Interviewer: The target is ferrous iron transport protein A from Eubacteriales.

Target sequence: MQTSLFSLNQLAIGQKAQIVNVEALGPLMPRMLDLGAINGTPIEALHRSPTGDPTAYFIRGTVIALRQEDAQKIVIQSFLP

Starting nanobody, numbered sequentially along the chain: QVQLQESGGGLVQAGGSLRLSCAASGNISSISGMGWYRQAPGKEREFVAGIVNKYTVYADSVKGRFTISRDNAKNTVYLQMNSLKPEDTAVYYCAADDPKLRKQYWGQGTQVTVSS

Here is the predicted structure of the unmutated complex.
């Protein structure tokens, strides 16, 4: 079964996916890799702030907030139903 | 609903270059990621390269040799394949992802053959 590729900011609240890579983050890439944001790492969109940005994501037991401008640079994959 | 048409495959000597094209048509408004996969005889289909918006992803085996790009006006993705090796011989498939409709579309494939 093949997986769909899209950007993290397109992940609906409550949905889960796997990280493909974070190479486009530039200066933030080392921090994300240190958090374990590597190929295959699960990630879930938890909730969006009241102003609509940033969005909280769950990754490896940690909650992180990412603005859309950063989330759109993270490539993810998920299985389609 | 979405049609993908690959072109640009062929026979090339090792060290040569080819440029593949994949044109998308139909109900493409919610297409997000597009990419290339390949399948050599007797092997499973493997990911080669993908593009989501302007951000690109490559399999380790092709990094530095292949470049994916996208022309949004033509709804076409390209795969520039340089420094080709016999190991790159495969049928190359284009795929497009629609996260809104939760569907993935595939092209028919184009043969790339790299002779030594």

Designer: All structures and binding outcomes discussed here are computed predictions, not measurements.

Interviewer: What happens with V52N/P99I, in the binder's CDR2 and CDR3 loops?

Designer: Predicted binding is weaker than for the starting design, which remains the parent. V52 rests against target L5, F6 and S7, and P99 against F6, whereas the variant has no reliable pose. Polar asparagine may suit that largely hydrophobic patch poorly, and losing proline may loosen CDR3, but the two effects can't be separated.

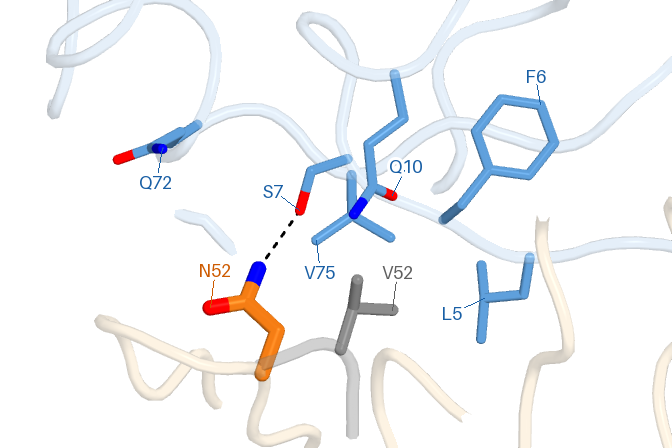
V52N beside target L5, F6 and S7, with the old side chain gray, the new one orange and target residues blue. Here and below, any dashes link polar atoms that lie close in one sampled model; the description keeps to bonds found in a majority of the models.

Interviewer: How does V57P in CDR2 fare?

Designer: It underperforms in silico. The parent's valine lies against target V20 and V75, both in strands, and the variant can't be placed with confidence. Proline restricts the backbone and removes its amide hydrogen, which could disturb that fit.

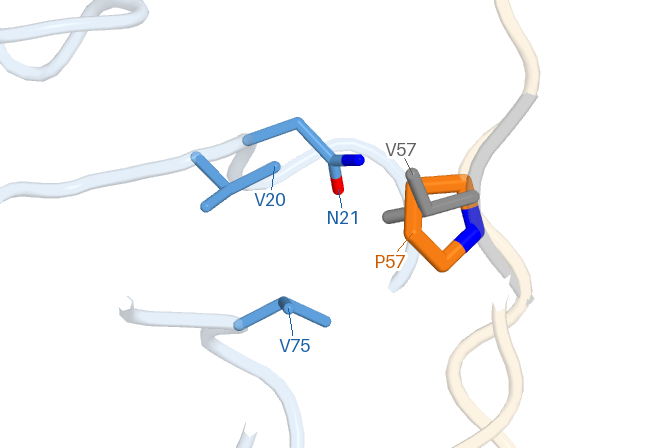
V57P laid onto the parent's pose, near target V20, N21 and V75.

Interviewer: And R102V, in CDR3?

Designer: Predicted affinity falls. The arginine touches target P81 at the chain's end, while the valine's contacts are uncertain. A short, nonpolar side chain may lack the reach or polarity this position needs.

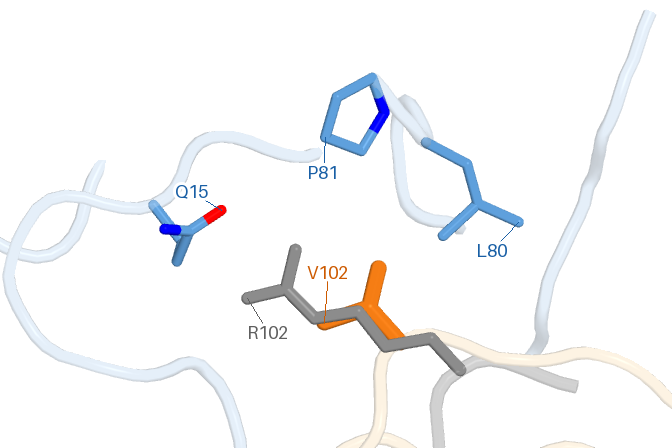
R102V with target Q15, L80 and P81.

Interviewer: What does D97S do in the same loop?

Designer: Predicted binding is much stronger, and this variant becomes the parent. Aspartate sits against target S4 and hydrogen-bonds to both S4 and the L5 backbone. Serine keeps the packing and the backbone bond but gives up the bond to S4. Binder Q104 now touches and hydrogen-bonds to S4, while binder R102 trades its contact with target P81 for a hydrogen bond to Q15. A smaller, uncharged residue plausibly lets CDR3 settle better along this strand.

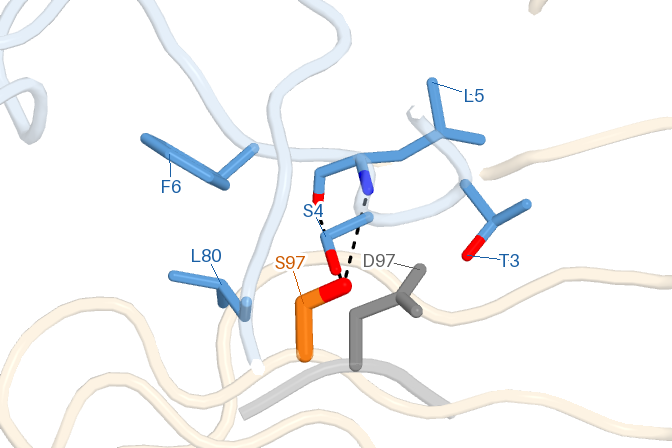
D97S next to target S4, L5 and L80.

Interviewer: With S97 in place, what about G33F/V52I, in CDR1 and CDR2?

Designer: Predicted affinity falls sharply, and no dependable pose emerges. In the parent, G33 forms a backbone-to-backbone hydrogen bond with target L5, and V52 nestles among target L5, F6, S7 and V75. Both mutations add bulk where the chains come close, so crowding is plausible, though neither can be blamed alone.

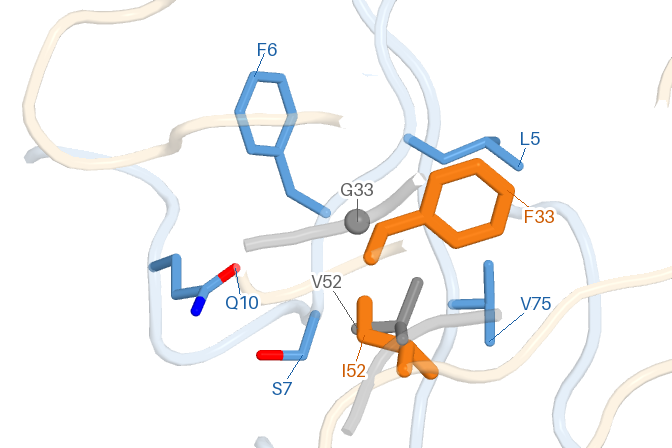
G33F/V52I near target L5, F6, S7 and V75.

Interviewer: How does V52F/D98Y compare with the parent?

Designer: It underperforms by a wide margin in silico. V52 is already surrounded by target L5, F6, S7 and V75, while D98 in CDR3 only grazes target L80. The aromatic rings might not fit, or the aspartate might be missed, but the variant's pose is too uncertain to tell.

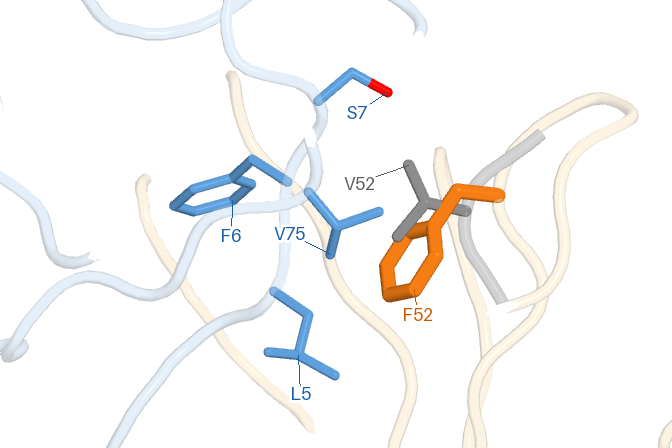
V52F among target L5, F6, S7 and V75.

Interviewer: What comes of the neighbouring CDR1 mutations S32G/G33K?

Designer: Predicted binding is greatly reduced, with no trustworthy placement of the binder. Glycine removes the hydroxyl of S32, a residue that hydrogen-bonds to target Q10. Lysine adds a long, charged side chain where the binder's backbone meets target L5. Either could be responsible.

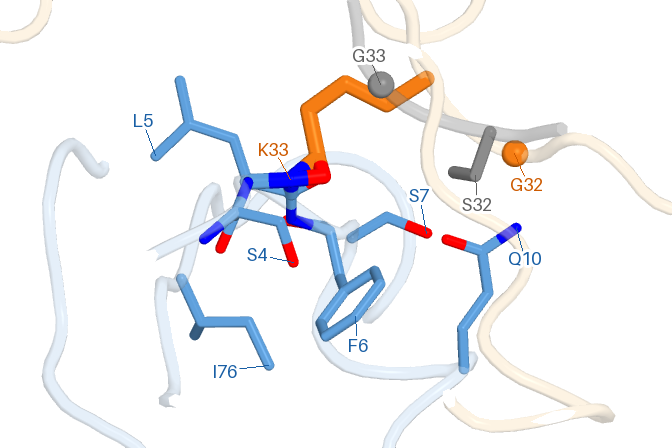
S32G/G33K with target L5, F6, S7 and Q10.

Interviewer: And D98G on its own?

Designer: That is expected to reduce affinity substantially. The contacts don't explain it, since D98 merely brushes target L80 and the variant's pose is unresolved. Aspartate may help hold CDR3 in shape, a role that flexible glycine would fill poorly.

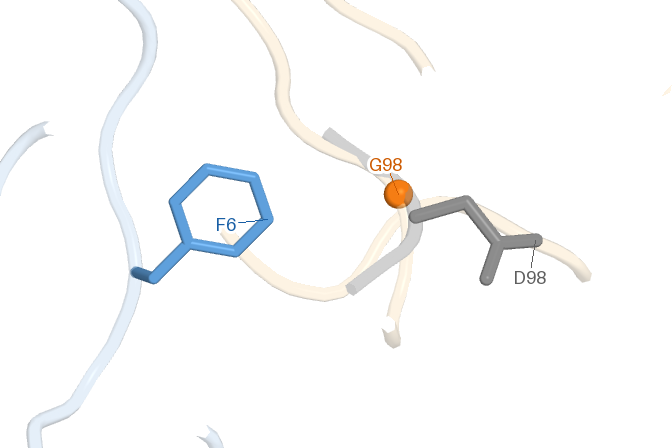
D98G near target F6.

Interviewer: Further along CDR3, what about R102K/Q104Y?

Designer: Predicted binding is far weaker. In the parent, R102 hydrogen-bonds to target Q15 and leans on L80. Q104 hydrogen-bonds to target S4 and the T3 backbone, lies against S4 and L80, and pairs its backbone with that of P81. The variant has no convincing pose. Lysine keeps the charge but not arginine's bonding geometry, and tyrosine swaps an amide for a bulky ring, so either might break this network.

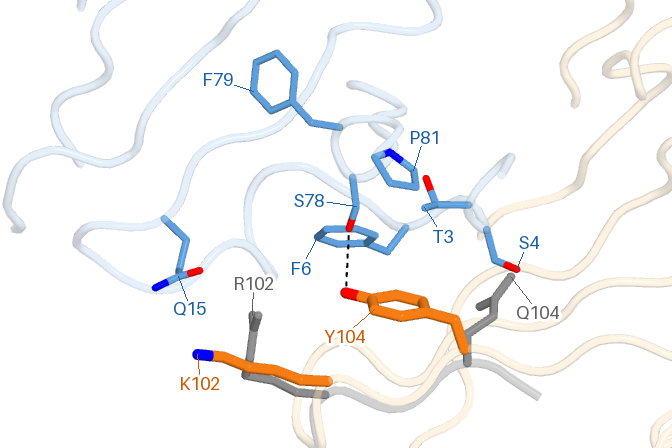
R102K/Q104Y with target T3, S4, Q15 and P81.

Interviewer: Back in CDR2, what does V57S give?

Designer: Predicted affinity falls steeply. Serine gains a hydrogen bond to target N21 but gives up valine's packing against V20 and V75. Binder V52 also loses touch with target V75, and binder R102 with target L80, while hydrogen bonds around target T3 and S4 rearrange. The likely lesson is that a new polar bond doesn't repay the loss of hydrophobic cover here.

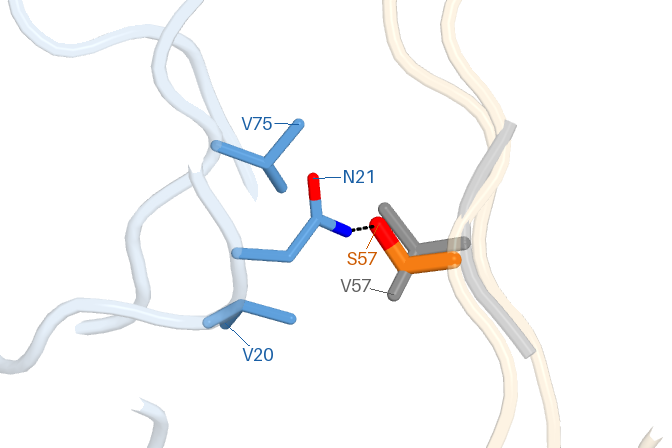
V57S beside target V20, N21 and V75.

Interviewer: How about V57L/Q104Y?

Designer: The pair underperforms heavily in silico, and its contacts can't be assigned reliably. Leucine stays hydrophobic but may be the wrong shape for target V20 and V75. Tyrosine may disrupt the glutamine's bonds to target T3 and S4. Q104Y has now appeared with different partners, but never alone, so its share is unknown.

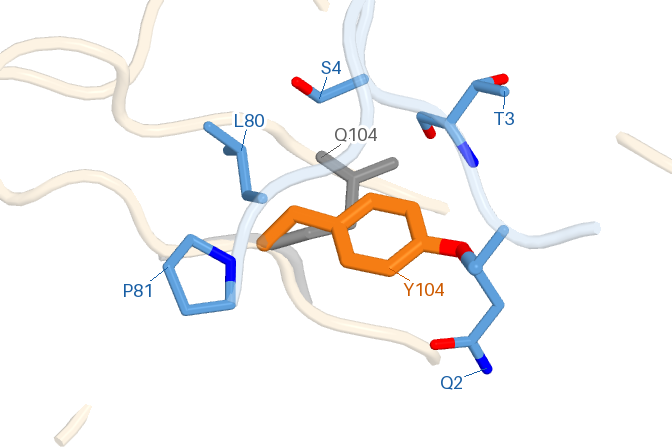
Q104Y near target T3, S4, L80 and P81.

Interviewer: What happens with S97N in CDR3?

Designer: Predicted binding is much weaker. Asparagine keeps serine's contacts with target S4 and the L5 backbone, and adds a hydrogen bond to S4 and packing against L80. Elsewhere, however, binder G33 loses its bond to target L5, R102 its packing against L80, and Q104 its packing against S4. Aspartate and asparagine are similar in size and both trail serine, which suggests that smallness matters here, beyond simply removing a charge.

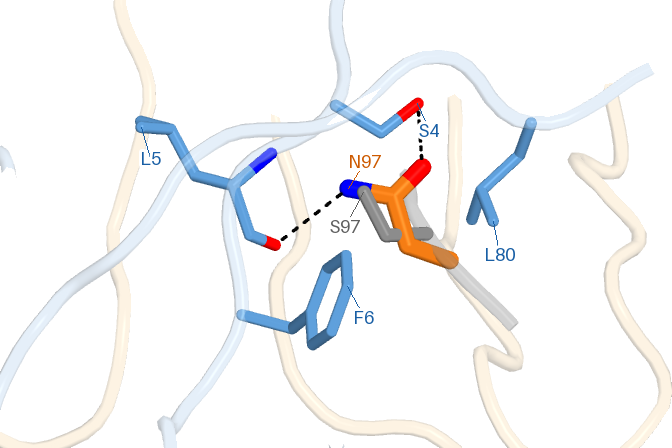
S97N with target S4, L5, F6 and L80.

Interviewer: And G33M/V57H, across CDR1 and CDR2?

Designer: Together they are expected to reduce affinity greatly, and no clear pose results. Methionine could crowd the close approach to target L5, while histidine puts a polar ring where valine meets target V20 and V75. Their separate effects are unknown.

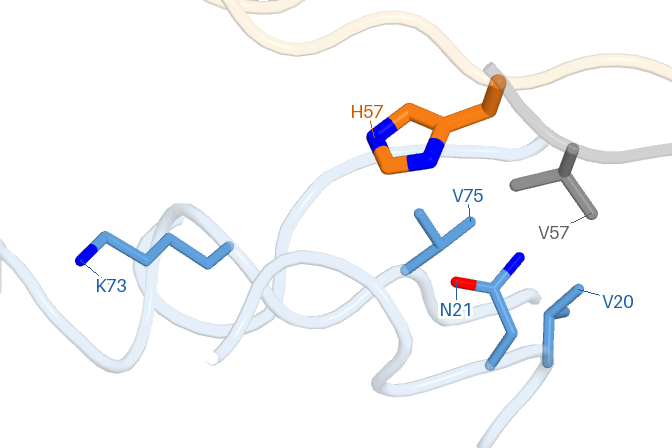
V57H near target V20, N21 and V75.

Interviewer: What does Y55E do in CDR2?

Designer: Predicted binding is essentially unchanged, so the parent stays. Tyrosine lies against target A24 and K73, and glutamate against A24 and V75. Binder N53 gains a hydrogen bond to the target's Q72 backbone, and framework residues Y37 and R45 reach target Q2. The aromatic ring seems dispensable, or the new contacts offset its loss.

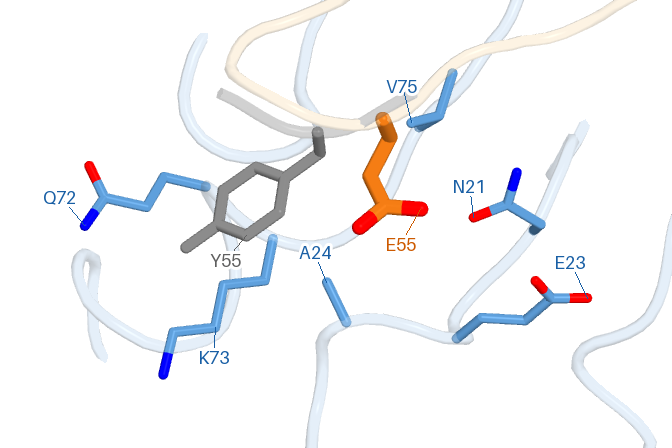
Y55E with target A24, Q72, K73 and V75.

Interviewer: How does S32N/Y55T fare?

Designer: It outperforms the parent in silico and takes its place. Where S32 hydrogen-bonds to target Q10, N32 rests against F6 and Q10 and bonds to both the side chain and backbone of S7. T55 touches target V75 instead of A24 and K73. Binder N53 gains the bond to the target's Q72 backbone, while G33 loses its bond to L5. Asparagine's amide can both donate and accept hydrogen bonds, which may suit S7, but neither mutation is tested alone.

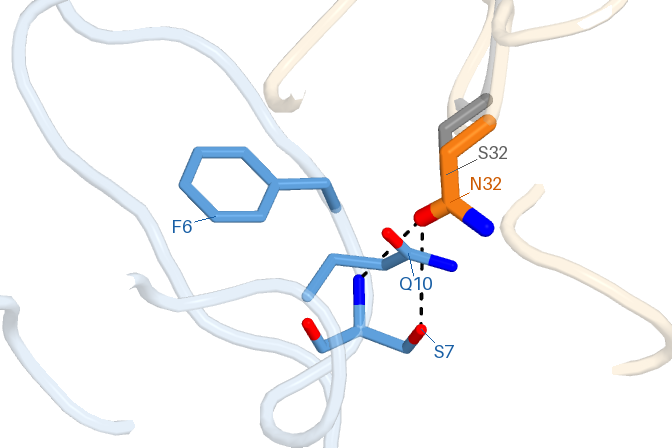
S32N beside target F6, S7 and Q10.

Interviewer: On that parent, what about G50S in CDR2?

Designer: Predicted affinity stays about level, and the mutation isn't carried forward. Glycine scarcely reaches target L5, whereas serine sits against it. Binder V57 also gains contact with L5, and binder N53 hydrogen-bonds to target S7. There appears to be room for a small side chain, but the added contacts bring no clear benefit.

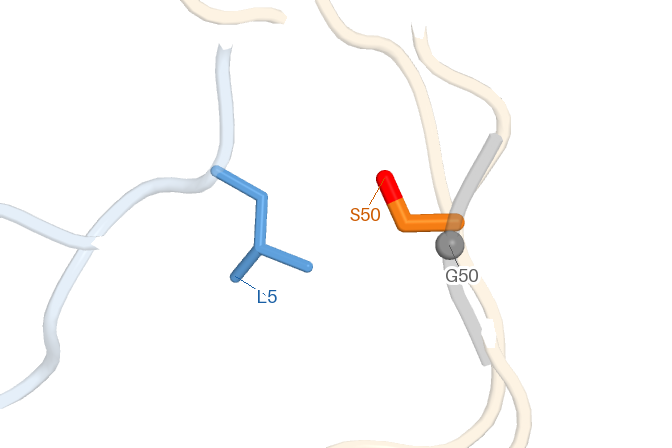
G50S next to target L5.

Interviewer: And G33V in CDR1?

Designer: Predicted binding is sharply reduced, leaving no credible pose. In this parent G33 only skims target L5 and F6, so its earlier hydrogen bond isn't what is at stake. More likely, branched valine doesn't fit, or the loop needs a backbone shape that glycine allows. That would also fit the paired variants carrying phenylalanine, lysine or methionine here.

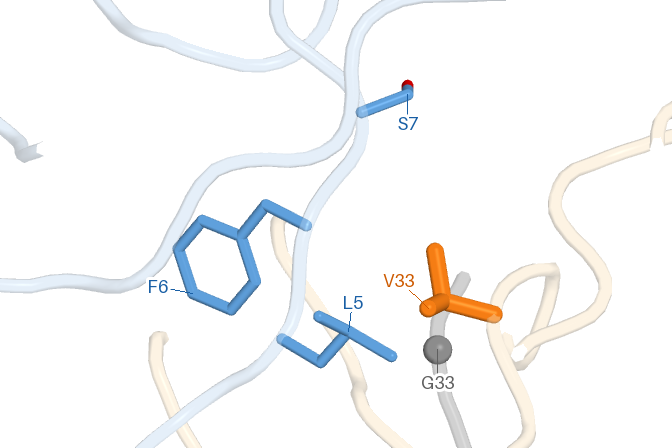
G33V near target L5, F6 and S7.

Interviewer: Which design comes out best overall?

Designer: The one carrying S32N/Y55T/D97S, whose predicted binding is much stronger than the starting design's, with a confidently modelled interface.

Final sequence: QVQLQESGGGLVQAGGSLRLSCAASGNISSINGMGWYRQAPGKEREFVAGIVNKTTVYADSVKGRFTISRDNAKNTVYLQMNSLKPEDTAVYYCAASDPKLRKQYWGQGTQVTVSS

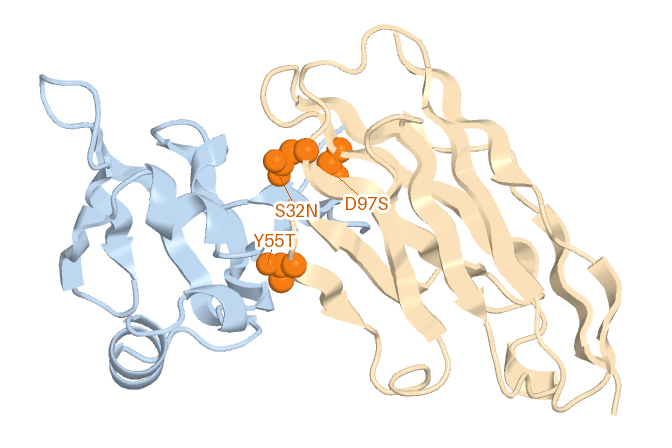
The final complex, with the target pale blue, the binder pale orange and the S32N/Y55T/D97S side chains as orange spheres.

Interviewer: So what does this target want from a binder?

Designer: The predictions favor a close fit along the target's strand from S4 to S7. The clearest gain comes from a small serine at binder position 97, bonding to the target's L5 backbone. Hydrophobic binder residues cover the nearby surface: F47 on L5, V52 on L5, F6 and V75, P99 on F6, and V57 on V20. Among those, only V57 is tested alone, and it outperforms both serine and proline in silico.

Around them, the predictions favor polar binder residues that reach specific target partners: N32 to S7, Y37 to the T3 backbone, N53 to the Q72 backbone, R102 to Q15 and Q104 to S4. N32 is favored together with T55, though position 55 also tolerates glutamate, and position 50 tolerates serine.

They also favor keeping G33 and D98, despite how little those touch the target. The changes to avoid are added bulk at 33 or 97, serine or proline at 57, glycine at 98 and valine at 102. Replacing V52 or putting tyrosine at 104 also looks unfavorable, though that rests on paired mutations only.